Q: The target is a DUF6802 domain-containing protein from Rhodococcus: MATMDSPLLPELDPESFGHGSGPVALTDLTHDIDGDGVLDTQTFVVGDSTVVASDMDGDGDADHLTMFDSSGGFESWEFQRHDDGTETWTRTDEGNLSGL

The starting minibinder is: PSEEAKEALKLLQENKEDFLKLIEEVIEEEEKKKGKKGKKKKIKIKFESILNAFEDNEGVLILVAKIYKYIKAKGGKKLRKIIIAFIVAILAQ

Structure prediction before any mutation:
Amino acid sequence: MATMDSPLLPELDPESFGHGSGPVALTDLTHDIDGDGVLDTQTFVVGDSTVVASDMDGDGDADHLTMFDSSGGFESWEFQRHDDGTETWTRTDEGNLSGL
Amino acid sequence: PSEEAKEALKLLQENKEDFLKLIEEVIEEEEKKKGKKGKKKKIKIKFESILNAFEDNEGVLILVAKIYKYIKAKGGKKLRKIIIAFIVAILAQ
């Protein structure tokens, strides 16, 4: 019996997401944000957060992730696979849209 | 429609030429990174098409307006691509 993967959306919990979170498998790449003719990016809503995630190396897992919460905060993350086999997310940007 | 959505719509309508110019600039920048020249087709995004797509996506409308405002105030280069991602996604529906 296959595991019940109920959502059509990537599995991601914005409230618990961080450095030690695992790969985020993208389920529906719908647009080509870098214009190379290969679909690479999925935009989705989970909880109160809106997420833009991109798979730039074509392995099916997100390499870049930007999350926007309902308060206007945003964070951008990059996924890294290290030579010792560990996998980590590094936050590369953050800010707040509502400060304007 | 929420008050926040109404304000977002008003902001984008009042600045539609600037907003469309930002979109065109980002698309052109991304095409340049790929080395495309000469025979590329002009991408024409009509503001009314964007507004129509937002009718069922008020959350996205609000977010896009906030990102636009942030970029104009602070010049967030990474966020410029995010606007295009949202617009392409809703127009593809």
């Amino acid at each position: 019996m296959a595991t019940m993967d109920s959502p059509l959306l990537p599995e991601l919990d914005p409230e618990s997401f961080g450095h030690g979170s695992g790969p985020v498998a993208l389920t529906d790449l719908t647009h080509d944000i870098d214009g190379d003719g290969v679909l690479d990016t999925q935009t989705f809503v989970v909880g109160d957060s809106t997420v833009v995630a991109s798979d730039m190396d074509g392995d099916g897992d997100a390499d870049h992730l930007t999350m926007f919460d309902s308060s206007g905060g945003f964070e951008s993350w990059e996924f890294q696979r290290h030579d010792d086999g560990t996998e980590t997310w590094t936050r590369t940007d953050e800010g707040n849209l509502s400060g304007l | 429609p929420s008050e926040e959505a109404k304000e977002a719509l008003k902001l984008l309508q009042e600045n539609k030429e600037d907003f469309l110019k930002l979109i065109e600039e980002v698309i052109e920048e991304e095409e340049k990174k790929k080395g495309k020249k000469g025979k590329k087709k002009k991408i024409k995004i009509k503001f009314e098409s964007i507004l129509n797509a937002f009718e069922d996506n008020e959350g996205v409308l609000i977010l896009v307006a906030k990102i636009y405002k942030y970029i104009k105030a602070k010049g967030g280069k990474k966020l410029r691509k995010i606007i295009i991602a949202f617009i392409v996604a809703i127009l593809a529906q």

Where do they meet?

A: The binder's third and fourth helices cover target strands bearing Thr43, Thr50, Val52, Phe68 and Phe74. Flanking these are the target's loop around Ile33 and its tail, with Leu97 and Leu100. All structures and outcomes here are computed, and remain unverified by measurement.

Q: Do the mutations E30L, I67A and K81A leave the target bound more firmly?

A: No, less firmly, by prediction, and no reliable pose emerges. Binder Ile67 rests on target Phe68 and Leu97, and Lys81 on target Ile33, while Glu30 only grazes that loop. Alanines may leave gaps, so the start remains the working design.

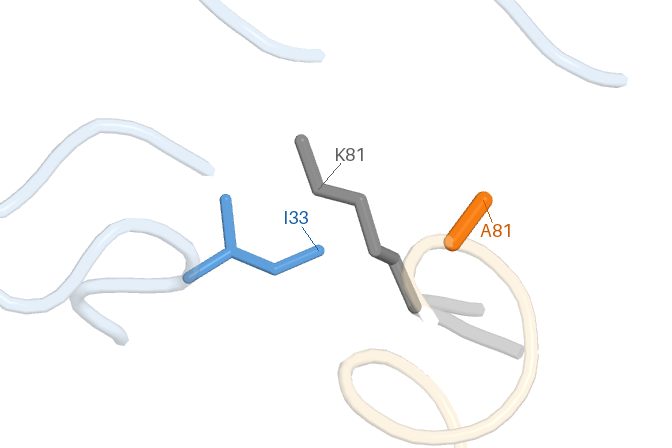
K81A, overlaid on the earlier pose near Ile33, with old side chains gray, new ones orange and target residues blue. Throughout, dashed lines are the polar contacts of just the one model drawn; the text follows the consensus of the predictions, so the two can differ.

Q: How do E30T, F86H and V88Y affect the bound state?

A: It is predicted to be destabilised, with no dependable pose. On the fourth helix, Phe86 covers target Thr43, Thr50 and Val52, and Val88 meets target His31. Polar histidine may suit that patch poorly, though no mutation is isolated.

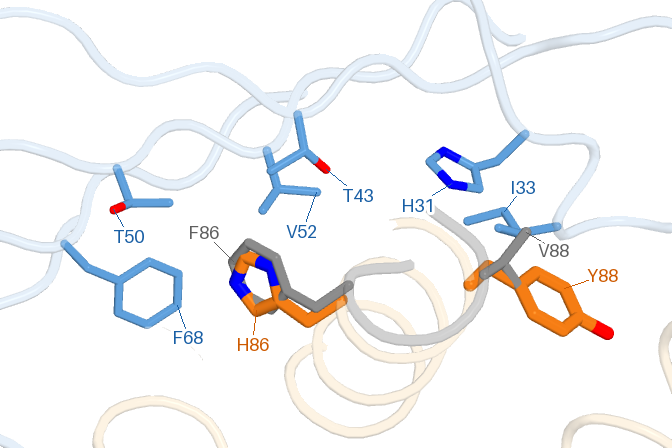
F86H and V88Y near target His31, Thr43, Thr50 and Val52.

Q: True or false: with K33E and A89H, the binder holds less well.

A: False; predicted binding improves, making this the working design. Binder position 33 has no steady contact either way. Position 89 trades target His31 for Thr43, so the longer histidine may help by reaching the strands, but credit cannot be divided.

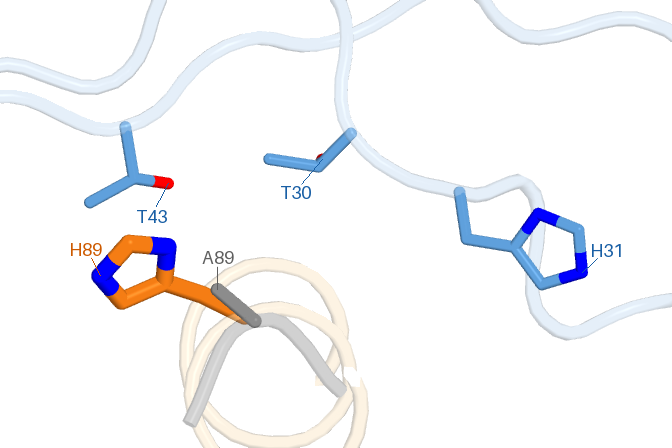
A89H near target Thr30, His31 and Thr43.

Q: Do K69M and A85E tighten the grip?

A: No, it is predicted to loosen. Methionine forfeits binder Lys69's hydrogen bond to the target's Leu100 backbone. Glu85 reaches target Ile33, Thr41 and Val52, but putting a charge in that greasy setting is probably costly.

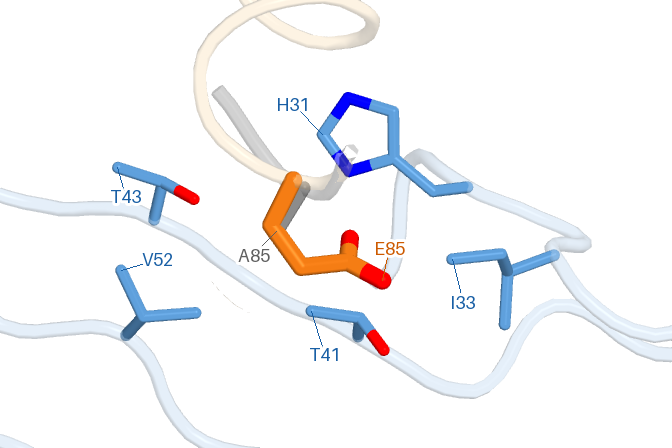
A85E near target Ile33, Thr41 and Val52.

Q: What do I67M, A85F and H89Y do to the complex?

A: They greatly destabilise the modelled complex, leaving its pose uncertain. Binder Ala85 skims target Thr41, Thr43 and Val52, and His89 already occupies Thr43. Two larger rings may crowd those strands, while flexible methionine replaces Ile67 against target Phe68.

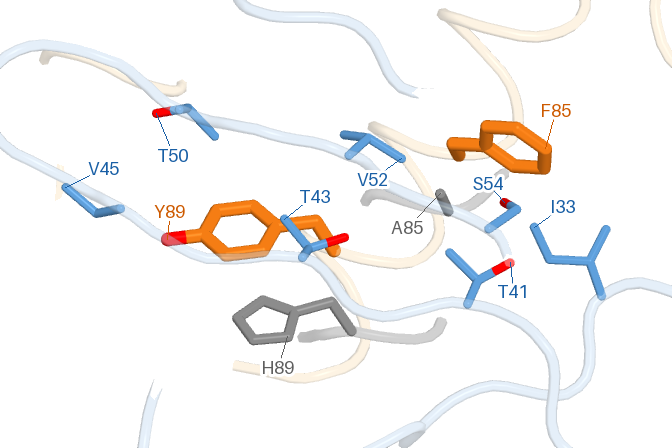
A85F and H89Y near target Thr41, Thr43 and Val52.

Q: True or false: Y70H, G76S and I84L weaken binding.

A: False; it is expected to strengthen, and all three are carried forward. Binder His70 keeps target Phe74 and Leu97 but releases Asn96 and Leu100, which binder Glu7 now meets. Ser76 makes no steady contact. Leu84 newly reaches target Ile33, a plausible hydrophobic gain.

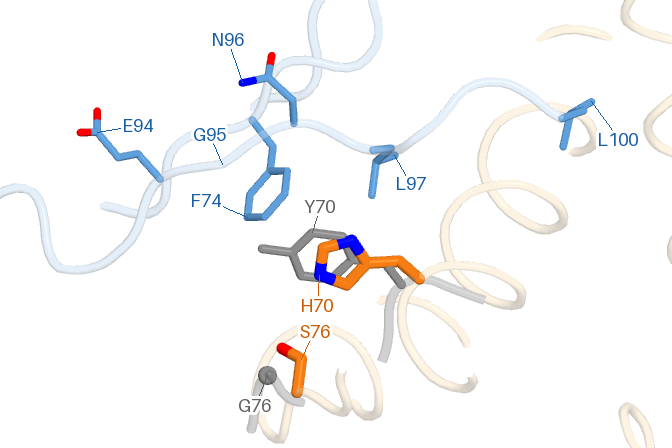
Y70H and G76S near target Phe74, Asn96, Leu97 and Leu100.

Q: Is the target held more firmly with E30N?

A: No, about as firmly, by prediction. Asparagine on the first helix hydrogen-bonds to the target's Ile33 backbone, which glutamate only brushes. That bond may merely replace one to water. Glu30 stays.

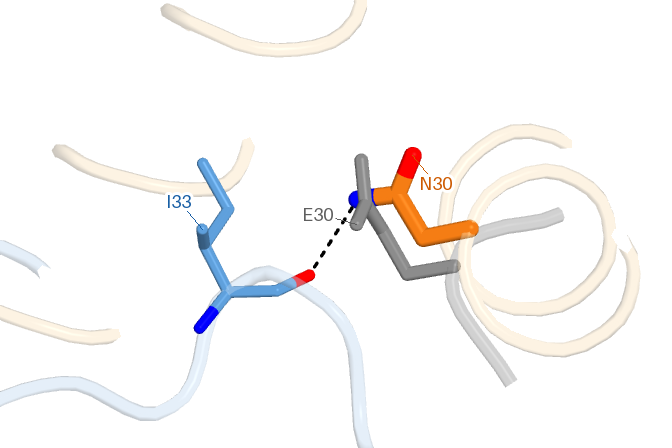
E30N beside target Ile33.

Q: How would you characterise the impact of K34I, A65R and L84Y?

A: The bound state is predicted to be strongly destabilised. Binder Lys34 loses target Asp34, Leu84 loses target Ile33, and none of the replacements finds a steady partner. The pose shifts and contacts with the target's tail are lost, obscuring the cause.

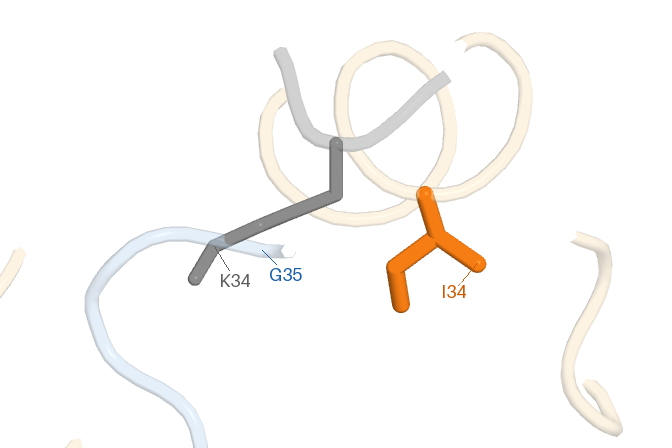
K34I near target Gly35, with the old binder overlaid on the new pose.

Q: True or false: the candidate with L63P and K78M binds less well.

A: True; predicted binding falls sharply, without a trustworthy pose. Binder Leu63 lies on target Thr50 and Phe68, and proline could both shrink that contact and distort the third helix. Methionine also removes Lys78's charge near target Ser76.

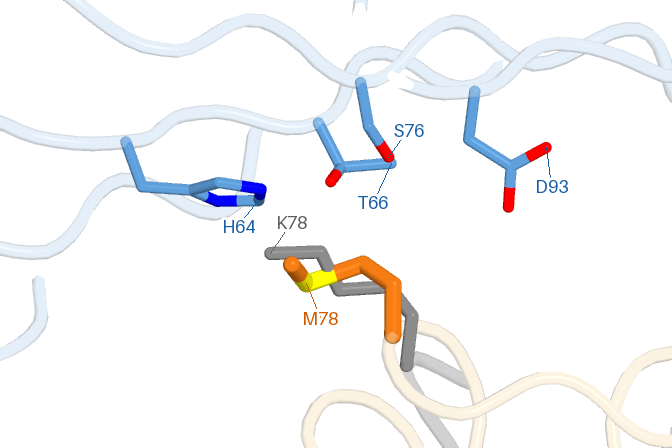
K78M near target His64, Thr66, Ser76 and Asp93.

Q: Do L63N and L79V give a firmer hold?

A: No, a far weaker one is predicted, with no settled pose. Both binder leucines touch target Phe68, and Leu79 also meets target Phe74. Polar asparagine and shorter valine probably cover these rings poorly.

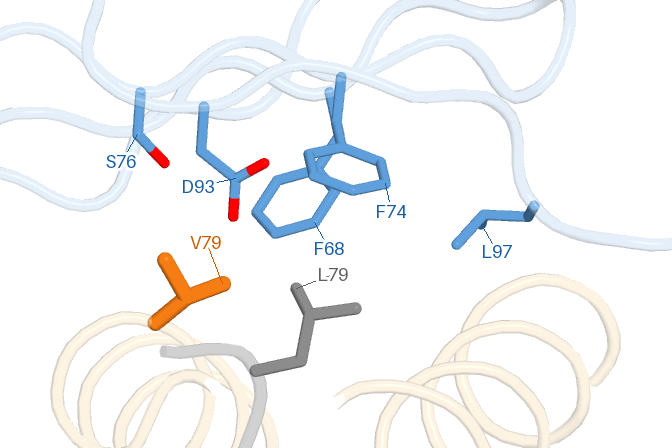
L79V near target Phe68 and Phe74.

Q: What is the effect of K81I on the bound state?

A: It is predicted to be greatly stabilised, and this becomes the working design. Binder Lys81 has no steady partner by now, whereas isoleucine nestles against target Leu39. Binder Glu30 and Lys34 gain target Val38, and binder Lys40 forms a salt bridge with target Asp34. The hydrophobic contact seems to secure this loop, although binder Val88 leaves target His31.

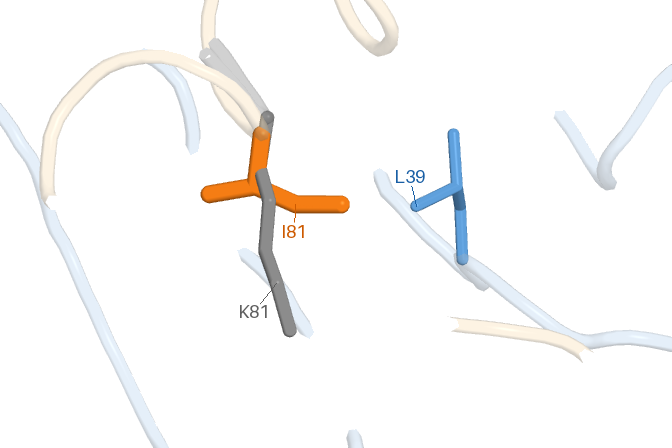
K81I beside target Leu39.

Q: True or false: E7L and E31A reduce affinity.

A: True, and greatly, by prediction. Though greasier, binder Leu7 only grazes target Leu100, where glutamate sits snugly. Position 31 makes only glancing contact either way. The pose shifts, losing target Val38 and the Asp34 salt bridge, for reasons these contacts don't reveal.

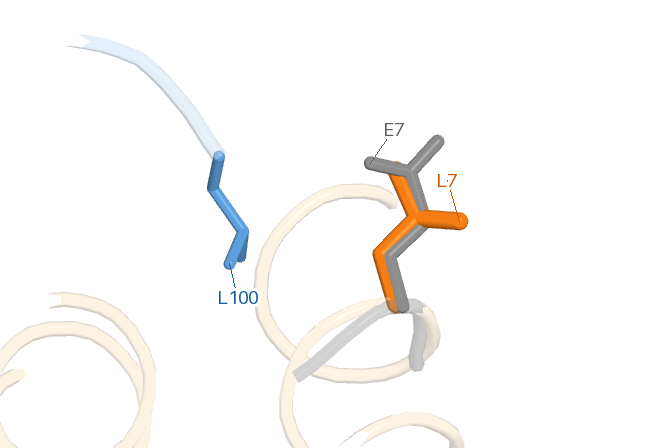
E7L near target Leu100, with the old binder overlaid on the new pose.

Q: Is the target bound more tightly with I67L, F86V and V88S?

A: No, far less tightly in the prediction, and the pose moves. Binder Leu67 retains target Phe68 and Leu97. However, Val86 abandons target Thr43, Thr50, Val52 and Phe68, and Ser88 loses target Leu39. Stripping away that hydrophobic cover is the likely cause.

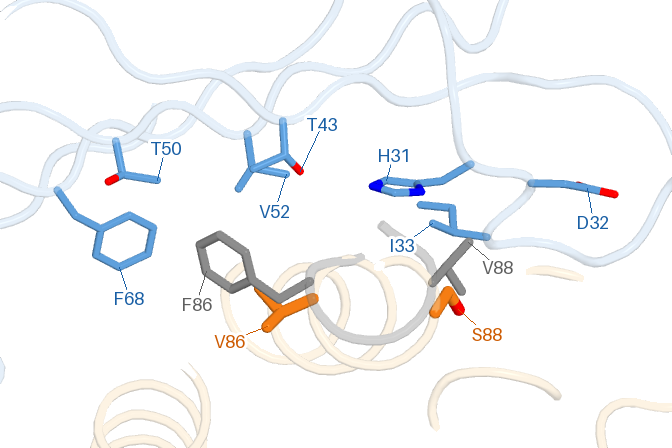
F86V and V88S near target His31, Thr43, Thr50, Val52 and Phe68.

Q: How does K78D affect the complex?

A: The modelled complex is much less stable. Binder Lys78 lightly touches target Thr92 and Asp93. Aspartate gains a hydrogen bond to Thr92, but replaces a positive charge with a negative one beside Asp93, probably outweighing it. The salt bridge to target Asp34 also disappears.

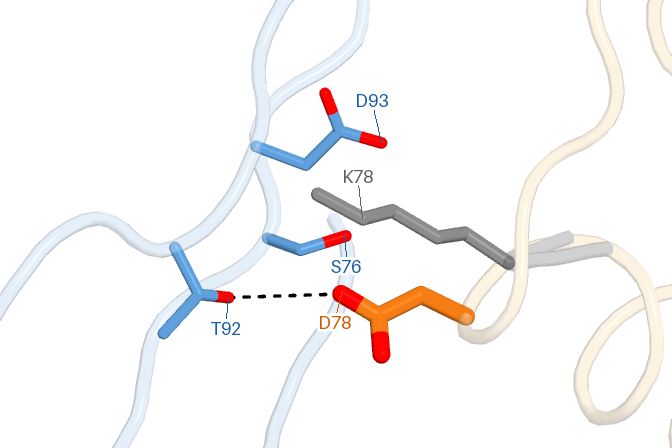
K78D near target Ser76, Thr92 and Asp93.

Q: True or false: K78D together with I43R and A92Q binds less well than the working design.

A: True, far less well, by prediction. Binder Arg43 exchanges isoleucine's contact with target Asp34 for hydrogen bonds to the target's Asp32 and Ile33 backbone, and Gln92 bonds to target Thr30's backbone. Yet Asp78 still faces target Asp93, and the Val38 contacts vanish.

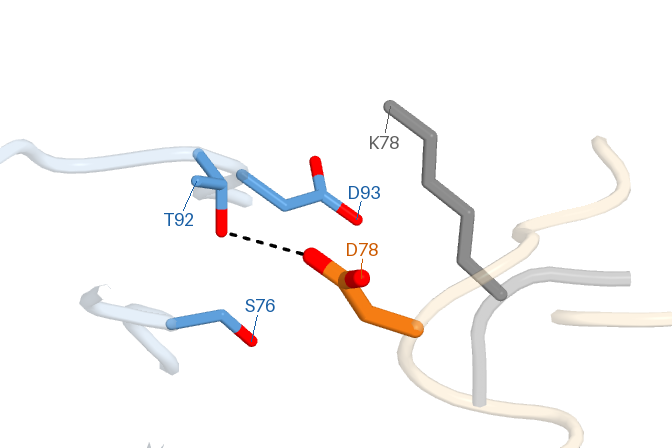
K78D in this candidate, near target Ser76, Thr92 and Asp93.

Q: Does K66Q strengthen the hold?

A: No, the predicted hold is much weaker, with no reliable pose. On the third helix, Lys66 lies against target Leu97 and Leu100. Glutamine is shorter and uncharged, and either difference might matter against this acidic target.

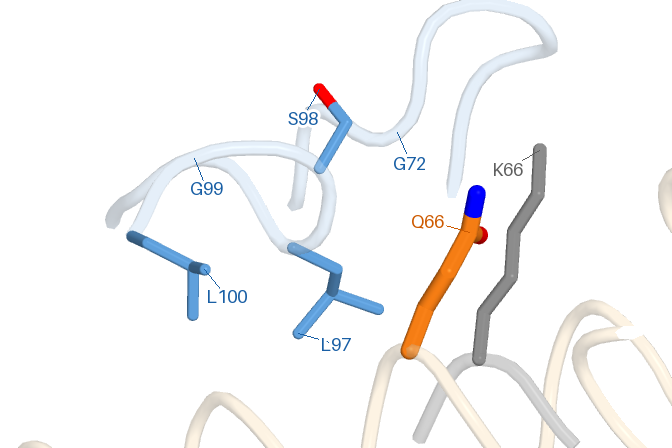
K66Q near target Leu97 and Leu100.

Q: What do E7K and K78D do to the bound state?

A: They are predicted to destabilise it greatly. Binder Lys7 still touches target Leu100, but binder Lys69 loses its hydrogen bond there. Asp78 again sits beside target Asp93, and since K78D is harmful alone, little can be concluded about E7K.

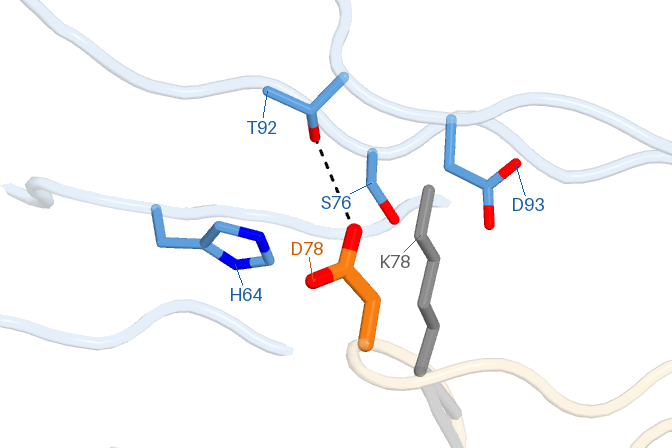
K78D near target His64, Ser76, Thr92 and Asp93.

Q: True or false: L79I, I81E and H89I weaken binding.

A: True; the predicted loss is large and the pose shifts. Binder position 79 leaves target Phe74 for Asp93, and position 89 loses target Thr43. Binder Glu81 gives up target Leu39 and lands near target Glu78, probably swapping hydrophobic contact for repulsion.

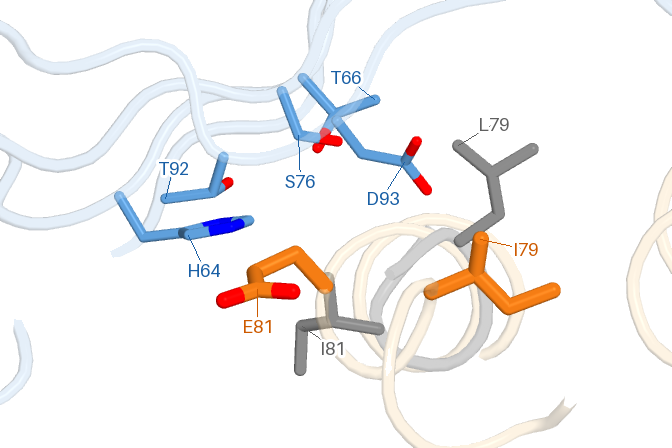
L79I and I81E near target His64, Thr66 and Asp93, with the old binder overlaid on the new pose.

Q: Which design is best overall?

A: The one carrying K33E, Y70H, G76S, K81I, I84L and A89H, predicted to bind far better than the start: PSEEAKEALKLLQENKEDFLKLIEEVIEEEEKEKGKKGKKKKIKIKFESILNAFEDNEGVLILVAKIYKHIKAKGSKKLRIIILAFIVHILAQ

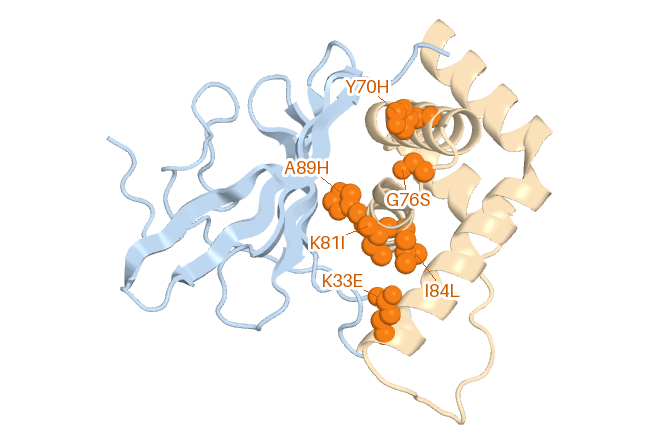
The final complex, with the target pale blue, the binder pale orange and changed side chains as orange spheres.

Q: What does this target want from a binder?

A: The predictions favor hydrophobic cover for the target's strands: binder Leu63, Ile67, Ile82 and Phe86 around Phe68, and Leu79 on Phe74. They also favor aliphatic side chains at binder positions 81, 84 and 88 around target Leu39, with Ile81 the clearest gain. Binder His70 and His89 fit against target Phe74 and Thr43, respectively.

At the edges they favor lysines: binder Lys40 pairing with target Asp34, Lys66 and Lys69 holding the target's tail, and Lys78 near target Asp93.

They disfavor aspartate at binder position 78 and glutamine at 66. Less certainly, because these mutations come in groups, they disfavor smaller or polar replacements in the hydrophobic patch, and bulk or charge at binder position 85. Extra hydrogen bonds alone bring no predicted gain here.